The target was a DUF1795 domain-containing protein from Nocardia.

Target sequence: MTATTDLPLLTWLAAAGRGFRLAPPPGSLTTLIPRGERSDGWTLTDSYAQFPGVLECEVHPPTLDNGFVANAIRTSFVFDELDGADEILDTATDLEDLGSTDVVHQPITRLADHIVKTSYFGTYPHSGRTLYCWTDYYLIATGTGGYLLQHTKTATETQWPTVGSDFTQMTARFERTIAEAVSHDEKPA

Starting minibinder: MKLTKEEIEEIMKKIEELADKIKEAKDNGDEEAAKEYYKQATELLEILAKNGLLMFLMTILQYFINR

A model of the two together, with the target as the first chain:
């Protein structure tokens, strides 16, 4: 495992004064996530439900590959100070830092006044195997602060042909859930 | 605060060991031990996250999913 330092996004997250913490997002998102339908063969696991900020983890046992289970994880990072984060959201080097040489990054896309997104996809070595990884980041502003959602979909090269379309559907459902949560939270009670 | 490469590797090794201990504790029905090991792993993950090592957090979660 190679250490990473001096990464713009990771450096931004570690900056003093931002109030960074691993925590559930504010508002309605956590109550809305469980309402989505689940793709065939996917189940929830709570093996790491005690980690702060882990919102949901789905696994696909039917395609187990030599002990590796394809998975999708939604995590949340909460901040007191958000200013400037949207300018560097597409500077994540997560996969490069894990040894990837094939990563494809998407530019920052504004989904709504308060929601920006970036994505990346690539492969990296892990425990003697090559993993395909698709990560979406969503930065949601809530006044001077906000939260960063990470939706990471991971599978082996062998699994990906079977589960890749499921990941696409999961992403679409999550984005609708995010939009619903933000719309709900902006409305007066 | 910046961790050295060696410090990060040591933390990652401890988390891997804790993932194994959590599996063993759960297999033996020792829920109190599992909870304690899980708490220790969470504290180490927070150290990595506070040092801007966000993707290592997700990589570490792969160990827990696949244990």
């Amino acid at each position: 495992m190679t250490a990473t330092t001096d990464l713009p996004l990771l450096t931004w997250l570690a900056a003093a004064g931002r109030g960074f913490r691993l925590a559930p997002p504010p508002g309605s998102l956590t109550t809305l996530i469980p309402r989505g339908e689940r793709s065939d063969g996917w189940t929830l696991t709570d093996s790491y439900a005690q980690f702060p900020g882990v919102l949901e983890c789905e696994v696909h046992p039917p395609t187990l590959d030599n002990g590796f289970v394809a998975n999708a994880i939604r995590t949340s990072f909460v901040f007191d100070e958000l200013d400037g984060a949207d300018e560097i959201l597409d500077t994540a080097t997560d996969l490069e830092d894990l040894g990837s040489t094939d990563v494809v990054h998407q530019p920052i896309t504004r989904l709504a006044d308060h929601i920006v997104k970036t994505s990346y996809f690539g492969t990296y070595p892990h425990s003697g195997r090559t993993l395909y990884c698709w990560t979406d980041y969503y930065l949601i502003a809530t006044g001077t602060g906000g939260y960063l959602l990470q939706h990471t979909k991971t599978a082996t090269e062998t699994q990906w042909p079977t589960v890749g379309s499921d990941f696409t559907q999961m992403t679409a459902r999550f984005e609708r859930t995010i939009a619903e949560a933000v719309s709900h939270d902006e409305k007066p009670a | 605060m910046k961790l050295t490469k060696e410090e990060i590797e040591e933390i990652m090794k401890k988390i891997e060991e804790l993932a194994d201990k959590i599996k063993e504790a759960k297999d033996n029905g020792d829920e109190e031990a599992a909870k304690e090991y899980y708490k220790q792993a969470t504290e180490l993950l927070e150290i990595l996250a506070k040092n801007g090592l966000l993707m290592f957090l997700m990589t570490i979660l792969q160990y827990f999913i696949n244990r």

Nothing was measured in a lab; every structure and outcome here was a computational prediction.

Round 1 made the binder mutations Phe56→Arg and Met58→Val, and the binder was now predicted to bind much more readily. Both sat in its third helix. Phe56 had only rested against target Leu98, whereas arginine kept that contact and added a salt bridge and a backbone hydrogen bond to target Asp97. Valine retained only Thr152 of methionine's target partners, giving up Ile73, Thr75 and Gln150. The charge pairing was a plausible source of the gain, though neither mutation was tested alone. Both were carried forward.

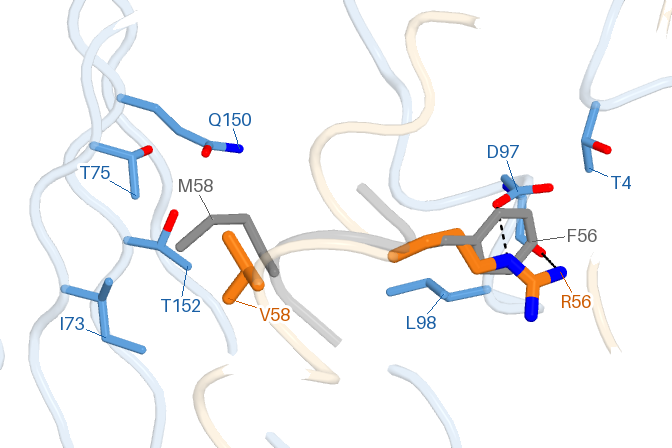
Binder Phe56→Arg and Met58→Val near target Asp97, Leu98 and Thr152, with old side chains gray, new ones orange and target residues blue. Each close-up shows one of several predicted models, with close polar atoms joined by dashes; some don't hold up in repeat predictions, and the text doesn't count them.

With Glu46→Met, Val58→Met and Gln62→Asn in place for round 2, the modelled binder fell far short of the best design so far. Met46, in the second helix, settled against target Arg21 and Leu22, and Met58 regained target Ile73 and Gln150. Asn62, shorter than glutamine, kept the hydrogen bond to target Asn71 but lost those to Tyr124 and Thr154. The added packing did not rescue the combination, and all three were dropped.

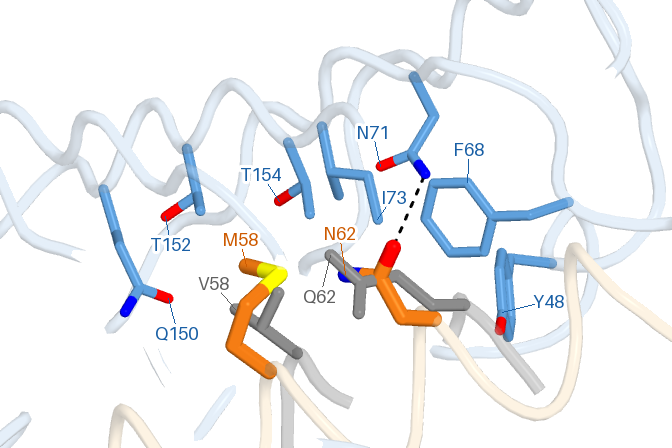
Binder Gln62→Asn and Val58→Met beside target Asn71, Ile73, Gln150 and Thr154.

Introducing Glu46→Val in round 3 lowered predicted binding. Glutamate had only grazed target Arg21 and Leu22, and valine made no lasting contact. Binder Leu57 and Thr59 also lost touch with target Leu22 and Tyr124, respectively. A short, branched side chain may have lacked the reach for this loop or suited the helix poorly. Glu46 stayed.

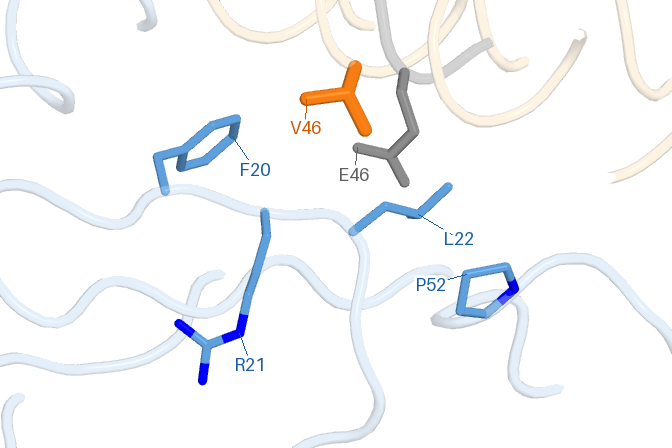
Binder Glu46→Val opposite target Arg21 and Leu22.

In round 4, the computed interaction of the Leu3→Met, Leu54→His and Met55→Ile variant was far weaker than that of the best design so far. Binder position 3 had no stable contact either way. Leu54, in the third helix, had nestled among target Leu13, Phe20, Phe77 and Tyr137; the more polar histidine hydrogen-bonded to Tyr137 and touched Gln150 but left the other three. Ile55 stayed against target Asp94, Leu95 and Leu98 without reaching Cys133 or Thr152 as methionine had. Lost nonpolar packing at either position could have explained the decline, and the set was discarded.

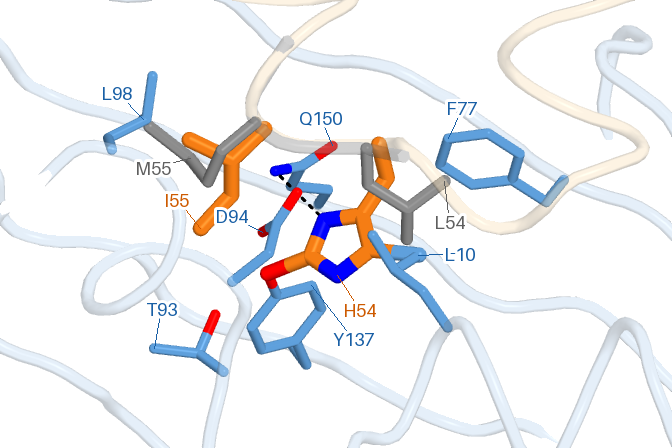
Binder Leu54→His and Met55→Ile among target Phe77, Asp94, Leu98 and Tyr137.

The Ala49→Phe variant of round 5 was predicted to bind about as strongly as the best design so far. The ring, on the second helix, turned alanine's glancing contacts with target Leu22 and Phe77 into fuller packing. Meanwhile binder Thr59 came away from target Leu98 and Tyr124, so gains and losses may have cancelled. Alanine was retained.

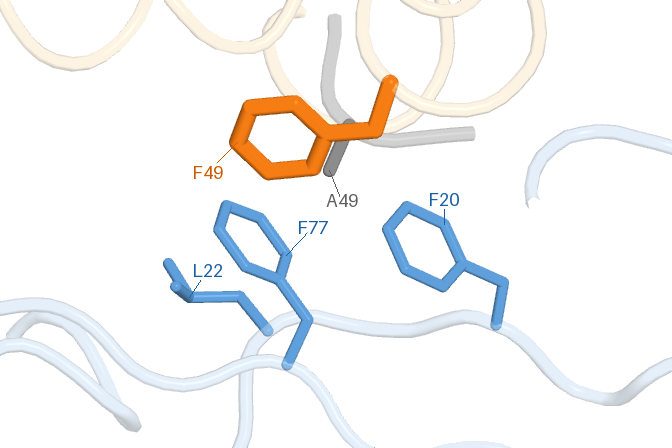
Binder Ala49→Phe next to target Phe20, Leu22 and Phe77.

Tyr38→Asn and Leu61→Pro, in round 6, likely left complex formation about unchanged in the model. Asn38, in the second helix, hydrogen-bonded to target Gln50 but gave up tyrosine's contacts with Ser47 and Phe51. Pro61, in the third, kept target Ile73 and exchanged Phe51 and Val54 for Tyr48. Proline usually strains a helix, but the binder shifted on the target and made new contacts elsewhere, which perhaps compensated. Neither mutation was kept.

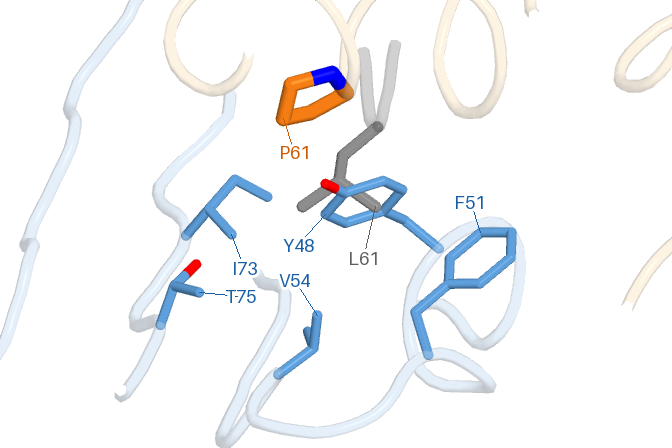
Binder Leu61→Pro near target Tyr48, Phe51, Val54 and Ile73.

Round 7 combined Met55→Val with Gln62→Ile, and the binder was expected to bind much less readily. Val55 held on to target Asp94 and Leu98 but no longer reached Leu95, Cys133 or Thr152. Ile62 replaced glutamine's hydrogen bonds to target Asn71, Tyr124 and Thr154 with packing against Phe68 and Thr154. This round alone could not separate the two effects, and the pair was set aside.

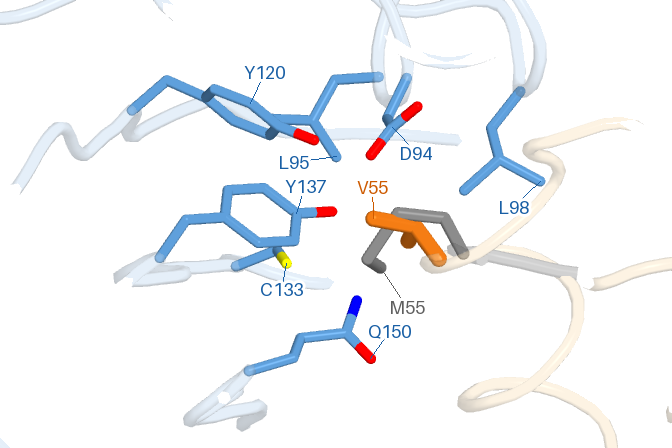
Binder Met55→Val facing target Asp94, Leu95, Leu98 and Cys133.

With only Gln62→Ile in place for round 8, the binder appeared in the prediction to outbind the best design so far. Isoleucine again gave up the hydrogen bonds and lay against target Phe68 and Thr154. Covering the aromatic ring was probably worth more than polar bonds that water could also supply. Ile62 was carried forward. The comparison also traced the previous round's loss to Met55→Val.

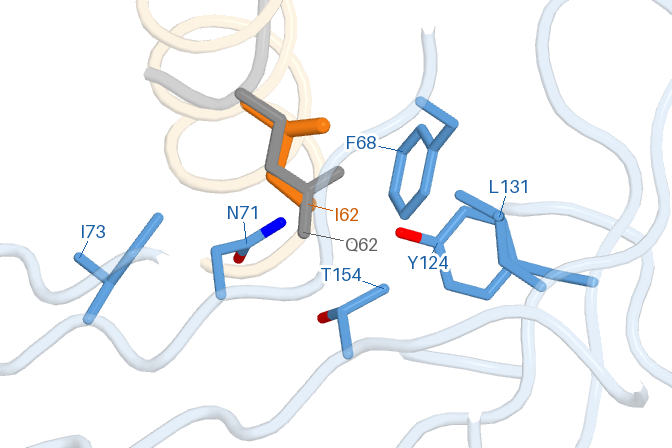
Binder Gln62→Ile beside target Phe68, Asn71, Tyr124 and Thr154.

Introducing Leu54→Gly in round 9 reduced modelled binding. Without a side chain, the position lost target Leu13, Phe20, Phe77 and Tyr137 and merely brushed Leu10 and Gln150. Consistent with the histidine variant, this hydrophobic patch seemed to need a nonpolar side chain to fill it. Glycine may also have loosened the helix. Leu54 stayed.

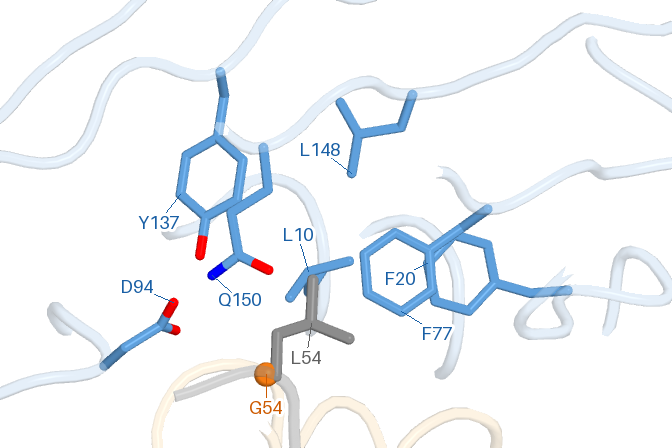
Binder Leu54→Gly near target Leu10, Phe20, Phe77 and Tyr137.

In round 10, the Asn66→Ser variant roughly kept the predicted strength of the best design so far. Asn66, at the end of the third helix, had touched target Phe68 and hydrogen-bonded to the Val69 backbone; serine did neither. Either these edge contacts mattered little, or new hydrogen bonds from binder Glu46 to target Leu22 and binder Met55 to target Asp94 offset them. The mutation was not adopted.

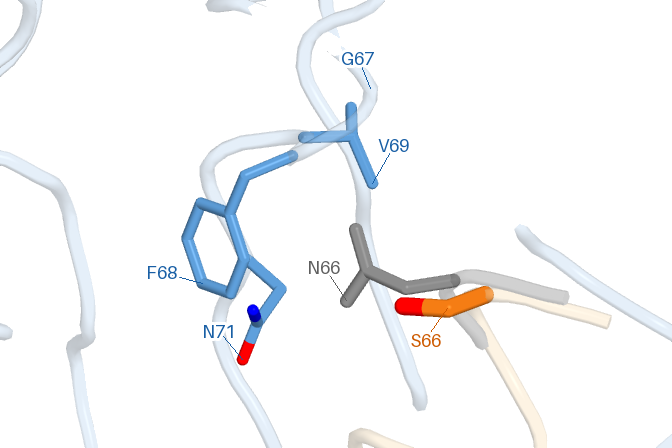
Binder Asn66→Ser by target Phe68 and Val69.

The Met55→Asn variant of round 11 seemed, as computed, to bind far less strongly than the best design so far. Methionine had spanned target Asp94, Leu95, Leu98, Tyr124 and Thr152, while asparagine touched only Asp94. Binder Arg56 also lost its hydrogen bond to the target Asp97 backbone. Together with the valine and isoleucine variants, this suggested that the site needed a long, flexible, nonpolar side chain. Met55 was retained.

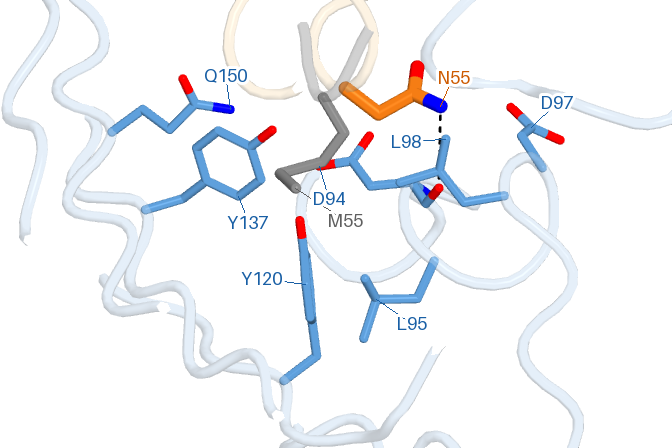
Binder Met55→Asn near target Asp94, Leu95, Asp97 and Leu98.

Thr42→Leu and Ala49→Met, in round 12, were predicted to disfavor complex formation strongly. Leu42, in the second helix, kept target Phe51 but lost Pro52, and neighboring binder Ala41 came off Phe51. Met49 touched target Leu22 and Phe77, as alanine had in this design. Since phenylalanine had been tolerated at position 49 earlier, position 42 was the likelier cause, though it was never mutated alone. Both were dropped.

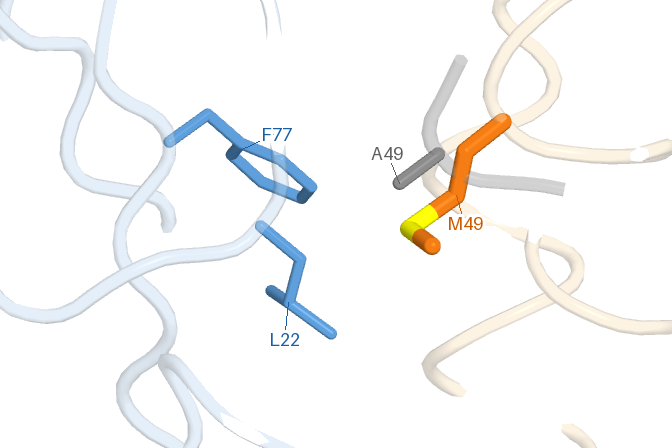
Binder Ala49→Met against target Leu22 and Phe77.

Round 13 made Leu45→Phe and Gly52→Thr, after which the modelled binder engaged the target much less readily. Phe45 met target Phe51 just as leucine had. Position 52, in the loop before the third helix, went from skimming target Leu10 and Leu13 to skimming Leu9 and Trp12, and binder Leu54 lost target Phe20. These small changes did not explain so large a drop, although the loop may have depended on glycine's flexibility. Neither was kept.

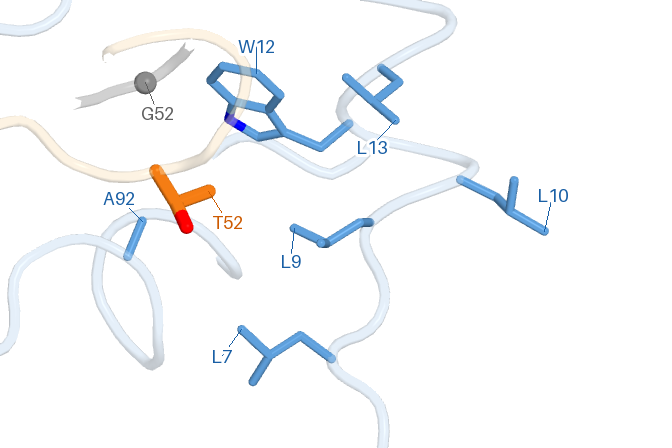
Binder Gly52→Thr near target Leu9, Leu10, Trp12 and Leu13.

With Tyr38→Phe, Glu46→Tyr and Gly52→Glu in place for round 14, the binder was predicted to underperform the best design so far by a wide margin. It could not be placed reliably on the target, so no new contacts could be read. Phenylalanine lacked the hydroxyl of Tyr38, which had hydrogen-bonded to the target Ser47 backbone. Glu46 and Gly52 had only brushed the target, and their replacements added bulk and, at 52, charge. The cause remained unresolved, and the set was discarded.

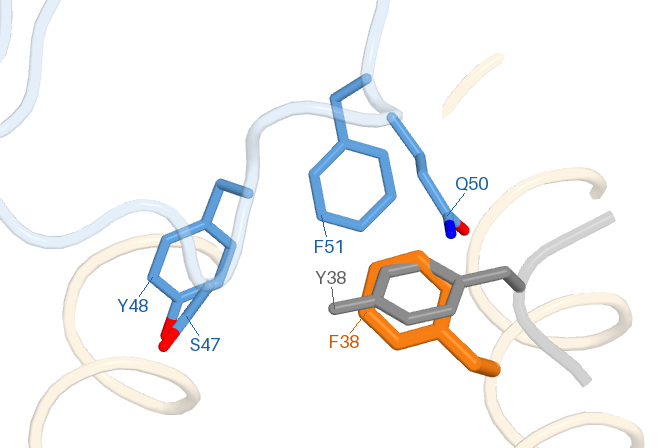
Binder Tyr38→Phe with target Ser47, Gln50 and Phe51.

Introducing Ile62→Gln and Asn66→Gln in round 15 lowered computed binding. Gln62 restored hydrogen bonds to target Tyr124 and Thr154 but left Phe68. Gln66 preserved asparagine's contacts with target Phe68 and the Val69 backbone. Given round 8 and the tolerance of serine at 66, losing isoleucine was the more likely cause. Ile62 and Asn66 stayed.

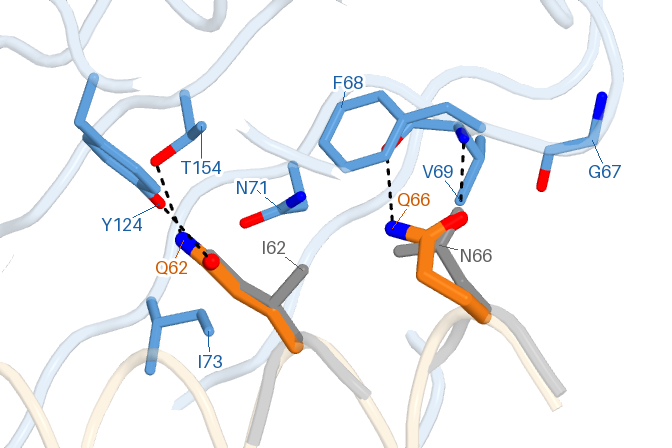
Binder Ile62→Gln and Asn66→Gln around target Phe68, Val69, Tyr124 and Thr154.

In round 16, the predicted interaction of the Lys5→Glu and Gly52→Trp variant lost strength against the best design so far. Binder position 5, in the first helix, made no stable contact before or after. Tryptophan reached target Trp12, Phe20 and Leu148, but the salt bridge from binder Arg56 to target Asp97 disappeared. That loss, or strain in the loop, may have outweighed the new packing. Both mutations were dropped.

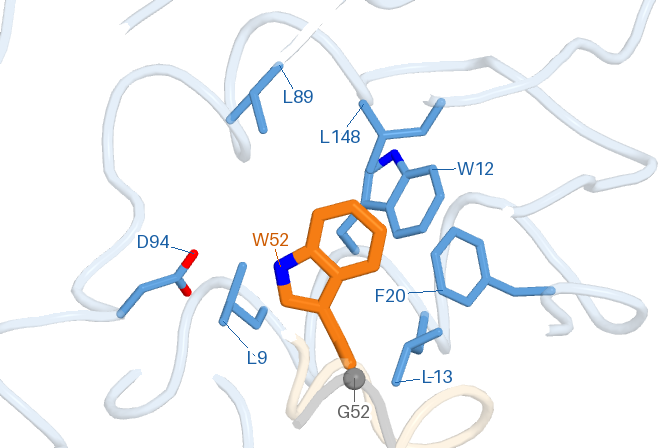
Binder Gly52→Trp among target Trp12, Phe20 and Leu148.

The Lys50→Ile, Asn51→Val and Leu61→Ala variant of round 17 was expected to bind far less strongly than the best design so far. At the end of the second helix, Ile50 gained packing on target Phe20, while Val51 lost asparagine's faint contacts. Ala61 gave up target Phe51, Val54 and Ile73 for Tyr48 alone. The binder shifted, and its Ile65 also left target Ile73. Uncovering that residue may have been costly, since the tolerated proline variant had kept it covered, but no mutation was isolated. None was kept.

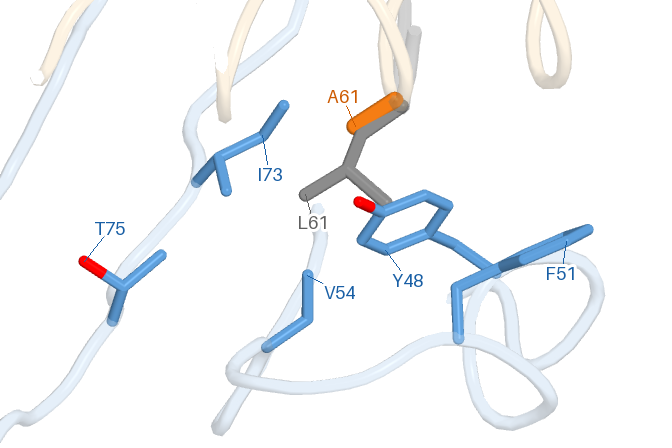
Binder Leu61→Ala near target Tyr48, Phe51, Val54 and Ile73.

Glu46→Gln, Val58→Gln and Phe64→Ile, in round 18, likely favored complex formation in the model. Glutamate had scarcely touched the target, whereas Gln46 lay against target Leu22 and hydrogen-bonded to its backbone, for which an amide can donate a hydrogen that a carboxylate lacks. Gln58 kept target Thr152 and added hydrogen bonds to Thr75 and Gln150, matching that polar stretch of sheet. Ile64 touched target Phe51 as phenylalanine had. The new hydrogen bonds plausibly helped, but the credit could not be divided, and all three were carried forward.

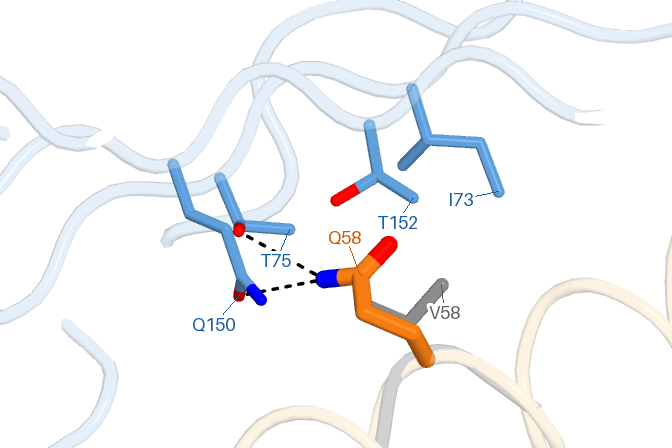
Binder Val58→Gln against target Ile73, Thr75, Gln150 and Thr152.

The round 18 design was the best overall, with a confidently modelled interface and far stronger predicted binding than the start. It differed from the start by Glu46→Gln, Phe56→Arg, Met58→Gln, Gln62→Ile and Phe64→Ile.

Final sequence: MKLTKEEIEEIMKKIEELADKIKEAKDNGDEEAAKEYYKQATELLQILAKNGLLMRLQTILIYIINR

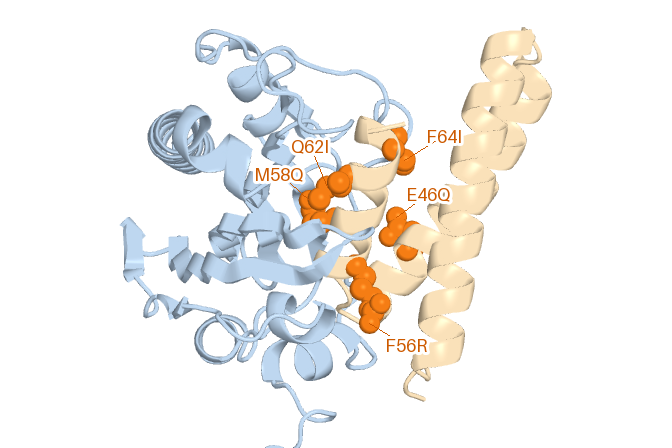
The whole final complex, with the target pale blue, the binder pale orange and side chains that differ from the start as orange spheres.

For this target, the predictions favored an interface carried mainly by the binder's third helix. The clearest preferences were for leucine at 54 in the patch around target Phe20, Phe77 and Tyr137, a long nonpolar methionine at 55 reaching target Leu95 and Leu98, and isoleucine at 62 against target Phe68. Arginine at 56 facing target Asp97, glutamine at 58 facing Thr75 and Gln150, and glutamine at 46 facing the Leu22 backbone were favored only within combinations. Binder Leu61 and Ile65 covered target Ile73, while binder Tyr38, Ala41, Thr42, Leu45 and Ile64 lined the target loop around Phe51. Phenylalanine at 49 and serine at 66 made little difference.

The predictions argued against shorter side chains at 55, removing the side chain at 54, and valine at 46. Every variant that replaced Gly52 also fared worse, though always with other mutations present. Extra packing or hydrogen bonds alone did not reliably raise predicted binding; the favored designs paired nonpolar side chains with the target's hydrophobic patches and placed polar ones where a partner was within reach.